# Reshaping a nanobody against a DUF1844 protein

Let's begin with a histidine. It offers the only aromatic ring on a largely helical patch where alanine, leucine and methionine side chains lie among acidic glutamates. That patch belongs to our target, a DUF1844 domain-containing protein from the Bacteroidota/Chlorobiota group.

Here is the target: MSSQSTLNYGNDSPTIPETTMTDSEKHQILFAQLIASLHAGALQQMGKVKNPQTDAVERNLEQAEFTIDMIDMLAEKTKGNITPEEEKLLSTMVRELKLNYVDEKSKDQKPQ

And here is our starting nanobody: EVQLVESGGGLVQAGGSLRLSCVASGIDRFGFLAAWYRQPPGNERDWVATIVEDFELYADSVKGRFTVSRDNAKNTLYLQMNSLEPEDTATYYCWDFYRQIWGQGTLVTVSS

Folding the sequences together gives this model.
């Protein structure tokens, strides 16, 4: 039906294919899909991947920091209510994004 | 044109192993989240496994027997299936969450 070749927030609703999954499995997948969308957005905002809509690298570190803060907030608000696997996904992702952010920020501060 | 092409299906006896491959073409990498689903004959498509970056999620029915992985250099998603049971008989599909596209499927038949 529709092939979508773009990273895009809010224009298309990602769907989980209809299955016989338990509610717990469905929630794990939805959670992972949400976190993956935010991760991809942060990478795009740090200039690590192209914006598929514009076919350009569009760097905005202020927006990247905001996106990383949202993932960090989700990690805090979900404490005690997610699986150990989900906790590891969030913590690994936040750590890696923060390291990338600091590295990108230092590039703006260095003399050319 | 983005296409996903599964391979590695076939006939195997119970207790045996198969490795499925899914090669993505028309893109420079799989999306951050990719998954395997399966459709048993005459039944709905069921979730099997999801990989988010380096993190793996599995349906309870396959946990401990199946391993999802990917090779970014080959732009390929894998599903290692061990200790196969007749109930694992299905057409297996790979799925790219970001692009919302499916492969054509590869048939796995497990005989007793």

Every structure and binding effect here is predicted by computer, not measured. Residues are numbered sequentially along each chain, with no antibody scheme. At each step, a script makes a mutation in the best design so far, which we call the template.

## Step 1: F97L

We start in the binder's CDR3 loop, where F97 rests against target P14 and Q33. With leucine there, computed binding goes down. The complex has no reliable predicted arrangement, so we can only suspect that the ring helps seat the binder. We keep F97.

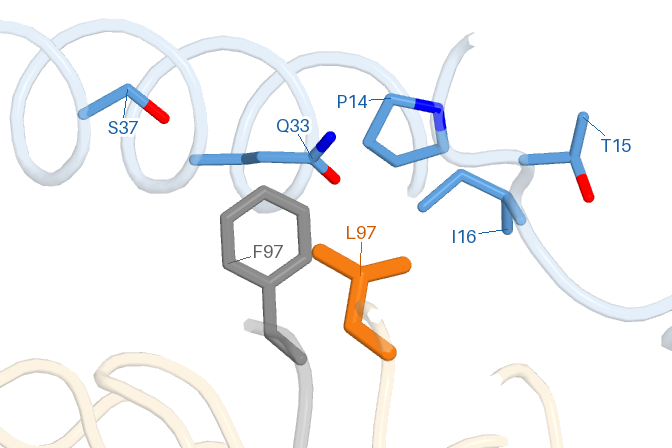
F97L near target P14, Q33 and S37, with the old side chain gray, the new one orange and target residues blue. Each close-up shows one of several predicted models, with close polar atoms joined by dashes; the discussion ignores those that don't recur across predictions.

## Step 2: E53L

In CDR2, binder E53 holds a negative charge close to another, target E96. Swapping it for leucine leaves computed binding about level. The binder shifts, and L53 only grazes target H39, T92, M93 and E96. The apparent repulsion may cost little, and the template stands.

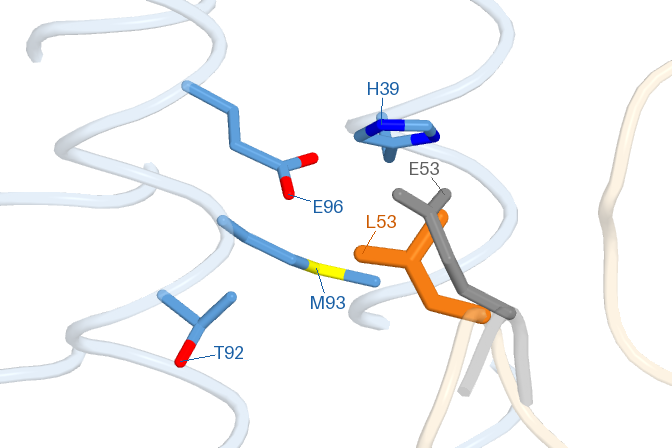
E53L with target H39, T92, M93 and E96.

## Step 3: L33V

Now we shorten L33 in the binder's CDR1, which lies against target A32, Q33 and A36, to valine. Predicted affinity hardly moves. V33 retains only Q33, while binder Q100 gains packing against target T15, perhaps offsetting the loss. Leucine stays.

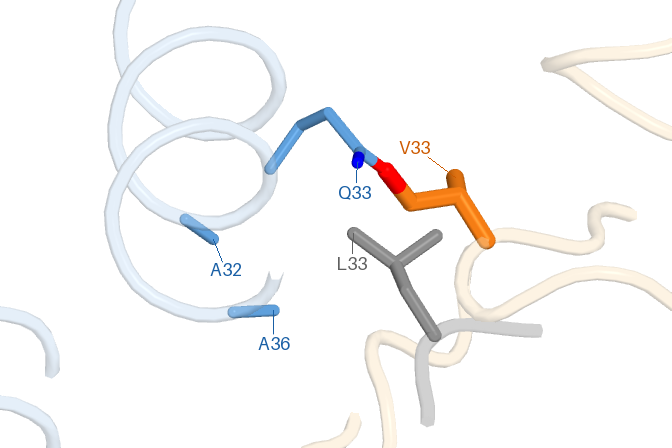
L33V beside target A32, Q33 and A36.

## Step 4: E53R

What if we reverse the charge facing target E96, turning binder E53 into arginine? The modelled interface is about as good as before, so the template is unchanged. R53 does form a salt bridge with E96. Since neither removing nor reversing the charge helps, water may be screening this pair.

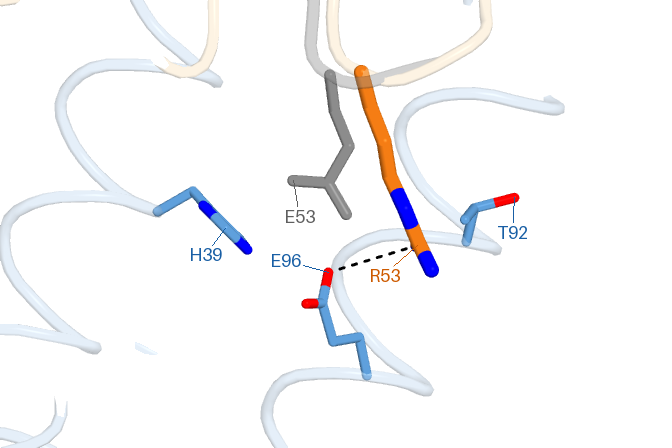
E53R near target H39, T92 and E96.

## Step 5: F55I

Binder F55, in CDR2, leans on target E85 and L89, and here it becomes isoleucine. The modelled interface improves, giving us a new template. I55 keeps those partners and adds target K88, while the binder repositions and its W95 meets target Q33. A compact, branched side chain plausibly fits this helix better than a flat ring.

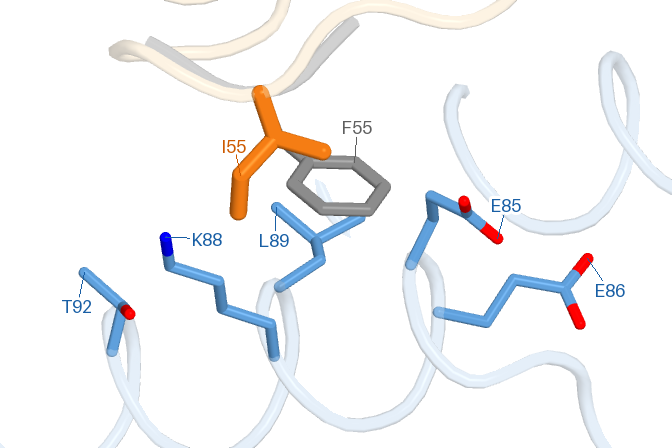
F55I with target E85, K88, L89 and T92.

## Step 6: I55A

Next we trim that isoleucine, which touches target E85, K88 and L89, to alanine. This mutation is expected to reduce affinity. A55 reaches only L89, suggesting that a methyl group covers too little of the helix. I55 remains.

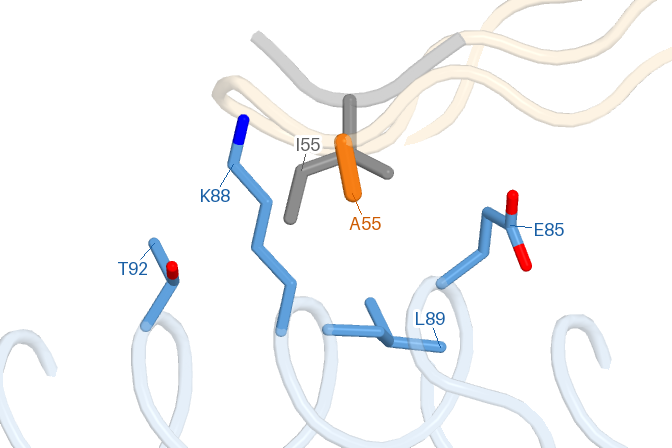
I55A beside target E85, K88, L89 and T92.

## Step 7: F32A

Back in CDR1, alanine replaces binder F32, whose ring covers target A36, H39 and M93. Computed binding holds roughly steady, and we keep the template. A32 just brushes H39 and M93. As the binder moves, its D60 gains packing against target E25 and its W47 leaves target M21. The ring seems more dispensable than its contacts suggest.

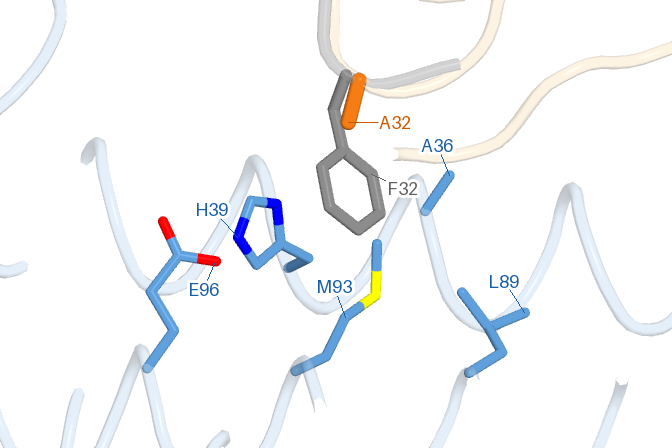
F32A near target A36, H39 and M93.

## Step 8: F97L

In the I55 template, binder F97 lies against target Q33, A36 and S37, and we try leucine in this setting. The modelled interface deteriorates sharply, with no dependable placement of the binder. Leucine is hydrophobic too, so its showing in both templates suggests that the ring's size or flatness matters. F97 stays.

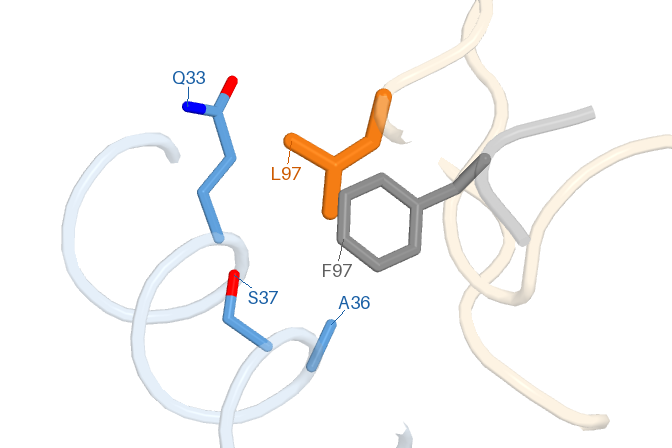
F97L with target Q33, A36 and S37.

## Step 9: T50V

Binder T50, in CDR2, makes only glancing contact with target I29. Valine keeps its shape but trades the hydroxyl for a methyl. The result is expected to be a much weaker binder, and we discard it. No trustworthy arrangement emerges, and the old contact doesn't explain the loss. Perhaps the hydroxyl supports the nanobody's own structure.

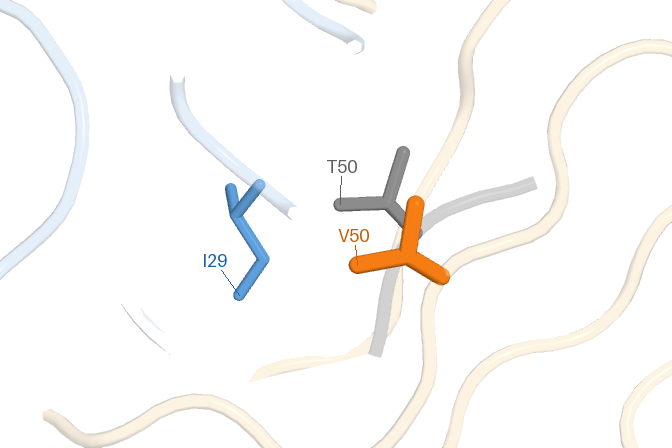
T50V beside target I29.

## Step 10: A59G

Binder A59, also in CDR2, skims target E25, and glycine removes its methyl group. We see no real change in predicted affinity. G59 still skims E25, and neighbouring binder D60 now packs against that glutamate. The methyl appears to matter little, and the template stands.

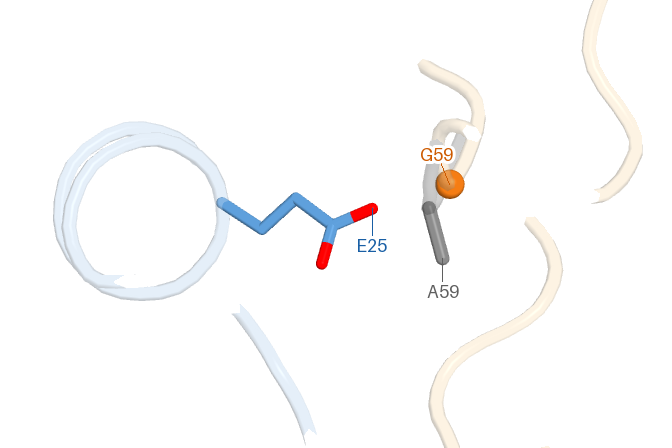
A59G near target E25.

## Step 11: L33M

Here flexible methionine takes the place of binder L33, against target A32, Q33 and A36. Computed binding goes down, so we retain leucine. M33 touches the same residues, but the binder shifts and its W95 loses target Q33. Since valine is tolerated, the difficulty may be fitting a longer, unbranched chain.

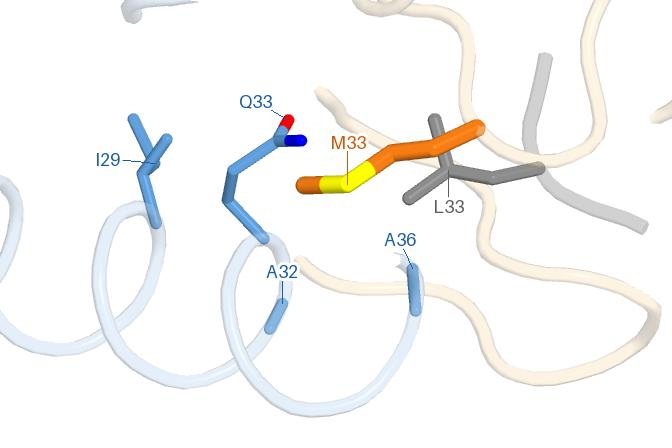
L33M with target I29, A32, Q33 and A36.

## Step 12: F32H

We return to binder F32, on target A36, H39 and M93, and substitute histidine. This is expected to reduce affinity greatly, and we leave it behind. The binder cannot be placed with confidence. Alanine is tolerated, so lost packing is an unlikely explanation; a rigid polar ring may instead sit here without suitable hydrogen-bond partners.

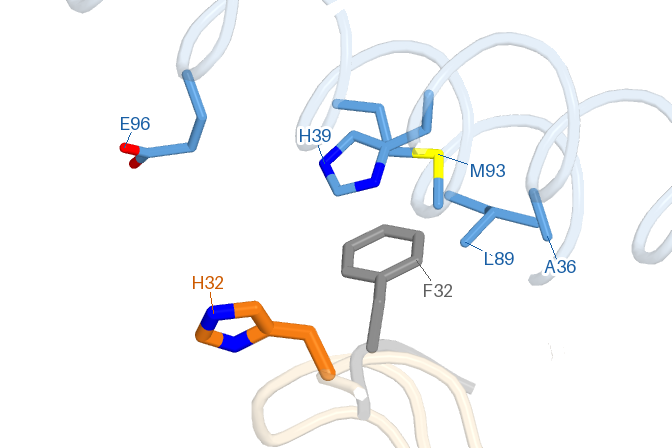
F32H beside target A36, H39 and M93.

## Step 13: Y98E

In CDR3, binder Y98 touches target A40 and hydrogen-bonds to the backbone of target K50. We change it to glutamate. Computed binding goes up, and Y98E joins F55I in the template. Yet E98 has no lasting contact with the target, so contacts don't explain the gain. Possibly the tyrosine constrains how the rest of the binder settles.

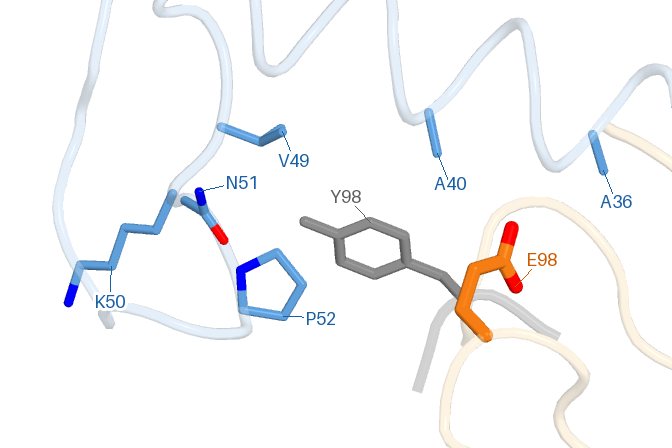
Y98E near target A36, A40 and K50.

## Step 14: L57Y

Binder L57, in CDR2, rests on target E85 and now becomes tyrosine. The modelled interface deteriorates, and the template is unchanged. Y57 packs against target Q28 and E86 and hydrogen-bonds to E86, but the binder moves and its I55 loses target K88. The new bond may come at the expense of the surrounding fit.

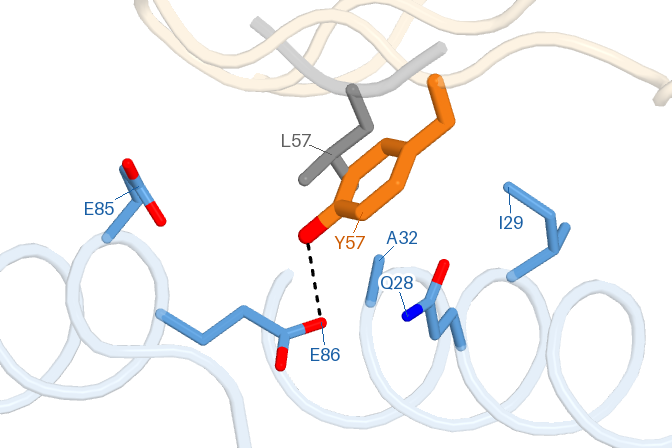
L57Y with target Q28, E85 and E86.

## Step 15: L57F

Take the same binder leucine, still against target E85, and make it phenylalanine. This design is expected to be a stronger binder and becomes the template. F57 keeps E85 and also reaches target A32, E86 and L89, spanning two helices. It differs from tyrosine only by a hydroxyl, so that group's need for a polar partner probably keeps tyrosine out of this more hydrophobic position.

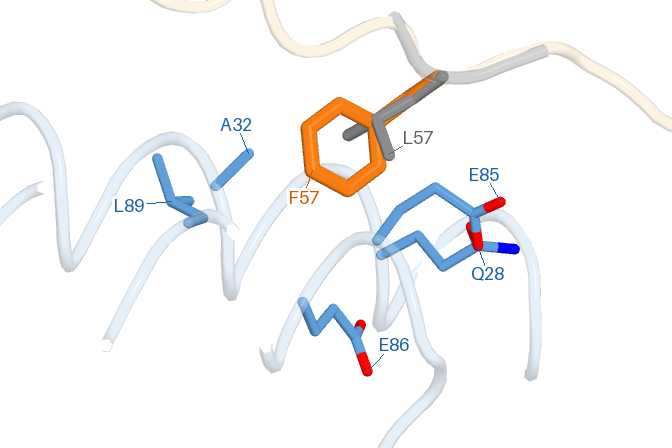
L57F beside target A32, E85, E86 and L89.

## Step 16: F32G

Now glycine removes the whole side chain of binder F32 from target A36, H39 and M93. Predicted affinity is essentially unchanged. G32 makes no persistent target contact, which again suggests that the ring adds little overall. The template keeps F32.

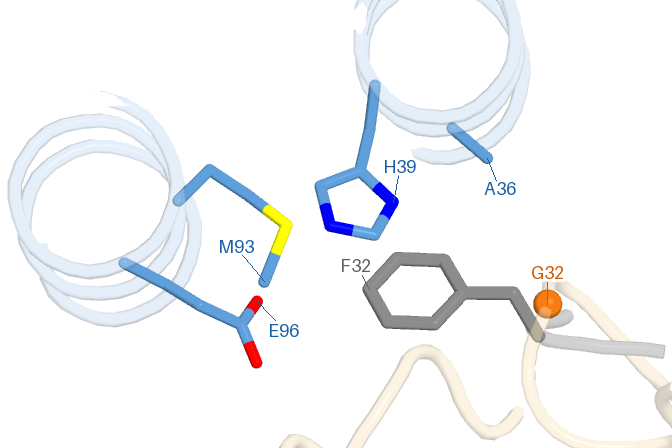
F32G near target A36, H39 and M93.

## Step 17: F32N

Asparagine puts a small amide where binder F32 meets target A36, H39 and M93. The modelled interface comes out about even, and we don't adopt it. N32 packs against A36 and hydrogen-bonds to its backbone and to H39. The binder shifts: its V52 gains target A36, its E53 gains target H39, and its F97 loses A36. Asparagine may satisfy its polar groups in a way histidine cannot.

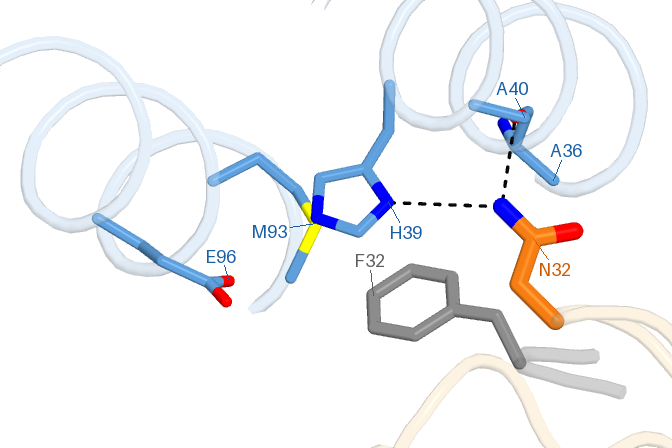
F32N with target A36, H39, A40 and M93.

## Step 18: A59G

With E98 and F57 in place, we again put glycine at binder A59, which lightly touches target E25. Computed binding stays much the same. G59 makes the same faint contact, consistent with a peripheral role, and alanine remains.

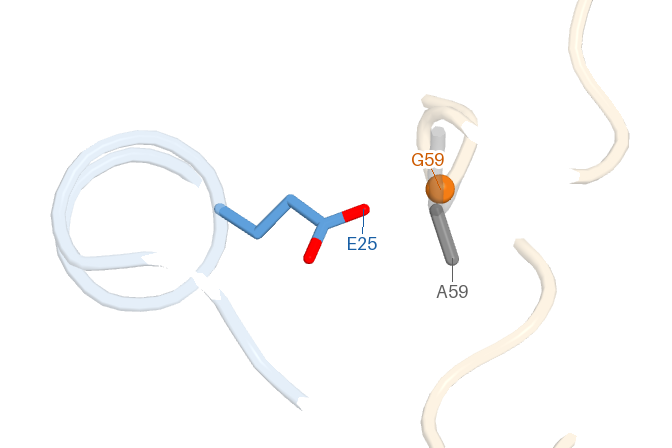
A59G beside target E25.

## F55I, L57F and Y98E together

Our best design carries these three mutations. It is expected to be a far stronger binder than the starting nanobody, although confidence in its predicted interface is only moderate.

Here is its sequence: EVQLVESGGGLVQAGGSLRLSCVASGIDRFGFLAAWYRQPPGNERDWVATIVEDIEFYADSVKGRFTVSRDNAKNTLYLQMNSLEPEDTATYYCWDFERQIWGQGTLVTVSS

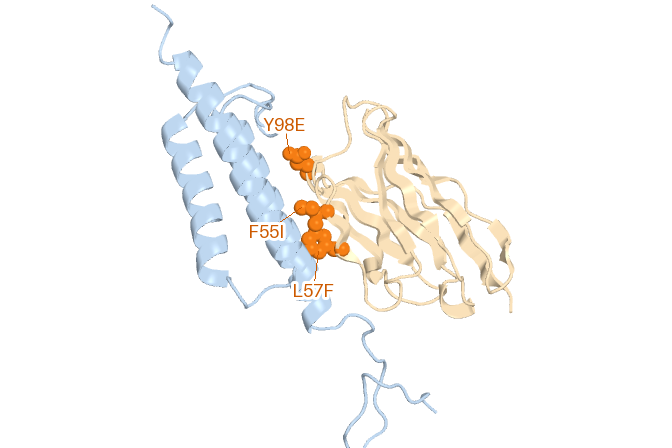
The final complex, with the target pale blue, the binder pale orange and the side chains from F55I, L57F and Y98E as orange spheres.

So what does this target want? The predictions favor well-fitted hydrophobic side chains around target L89, even with acidic residues nearby. At binder position 55, that means isoleucine over phenylalanine or alanine. At 57, it means phenylalanine over leucine or tyrosine.

Against target Q33 and A36, they favor keeping the ring of binder F97 and a branched side chain, leucine or valine, at 33. They also favor threonine over valine at binder position 50, and glutamate over tyrosine at 98, for reasons the contacts leave open. Binder D46, W47, V52, D60 and W95 also contact the target, but their preferences are untested.

Binder positions 32, 53 and 59 are more forgiving, though nothing tried there improves computed binding. The predictions argue against histidine at 32, methionine at 33 and leucine at 97. They also give us reason to look past a new salt bridge or hydrogen bond: those made by R53, Y57 and N32 bring no net predicted gain, so ask what happens to the packing around them.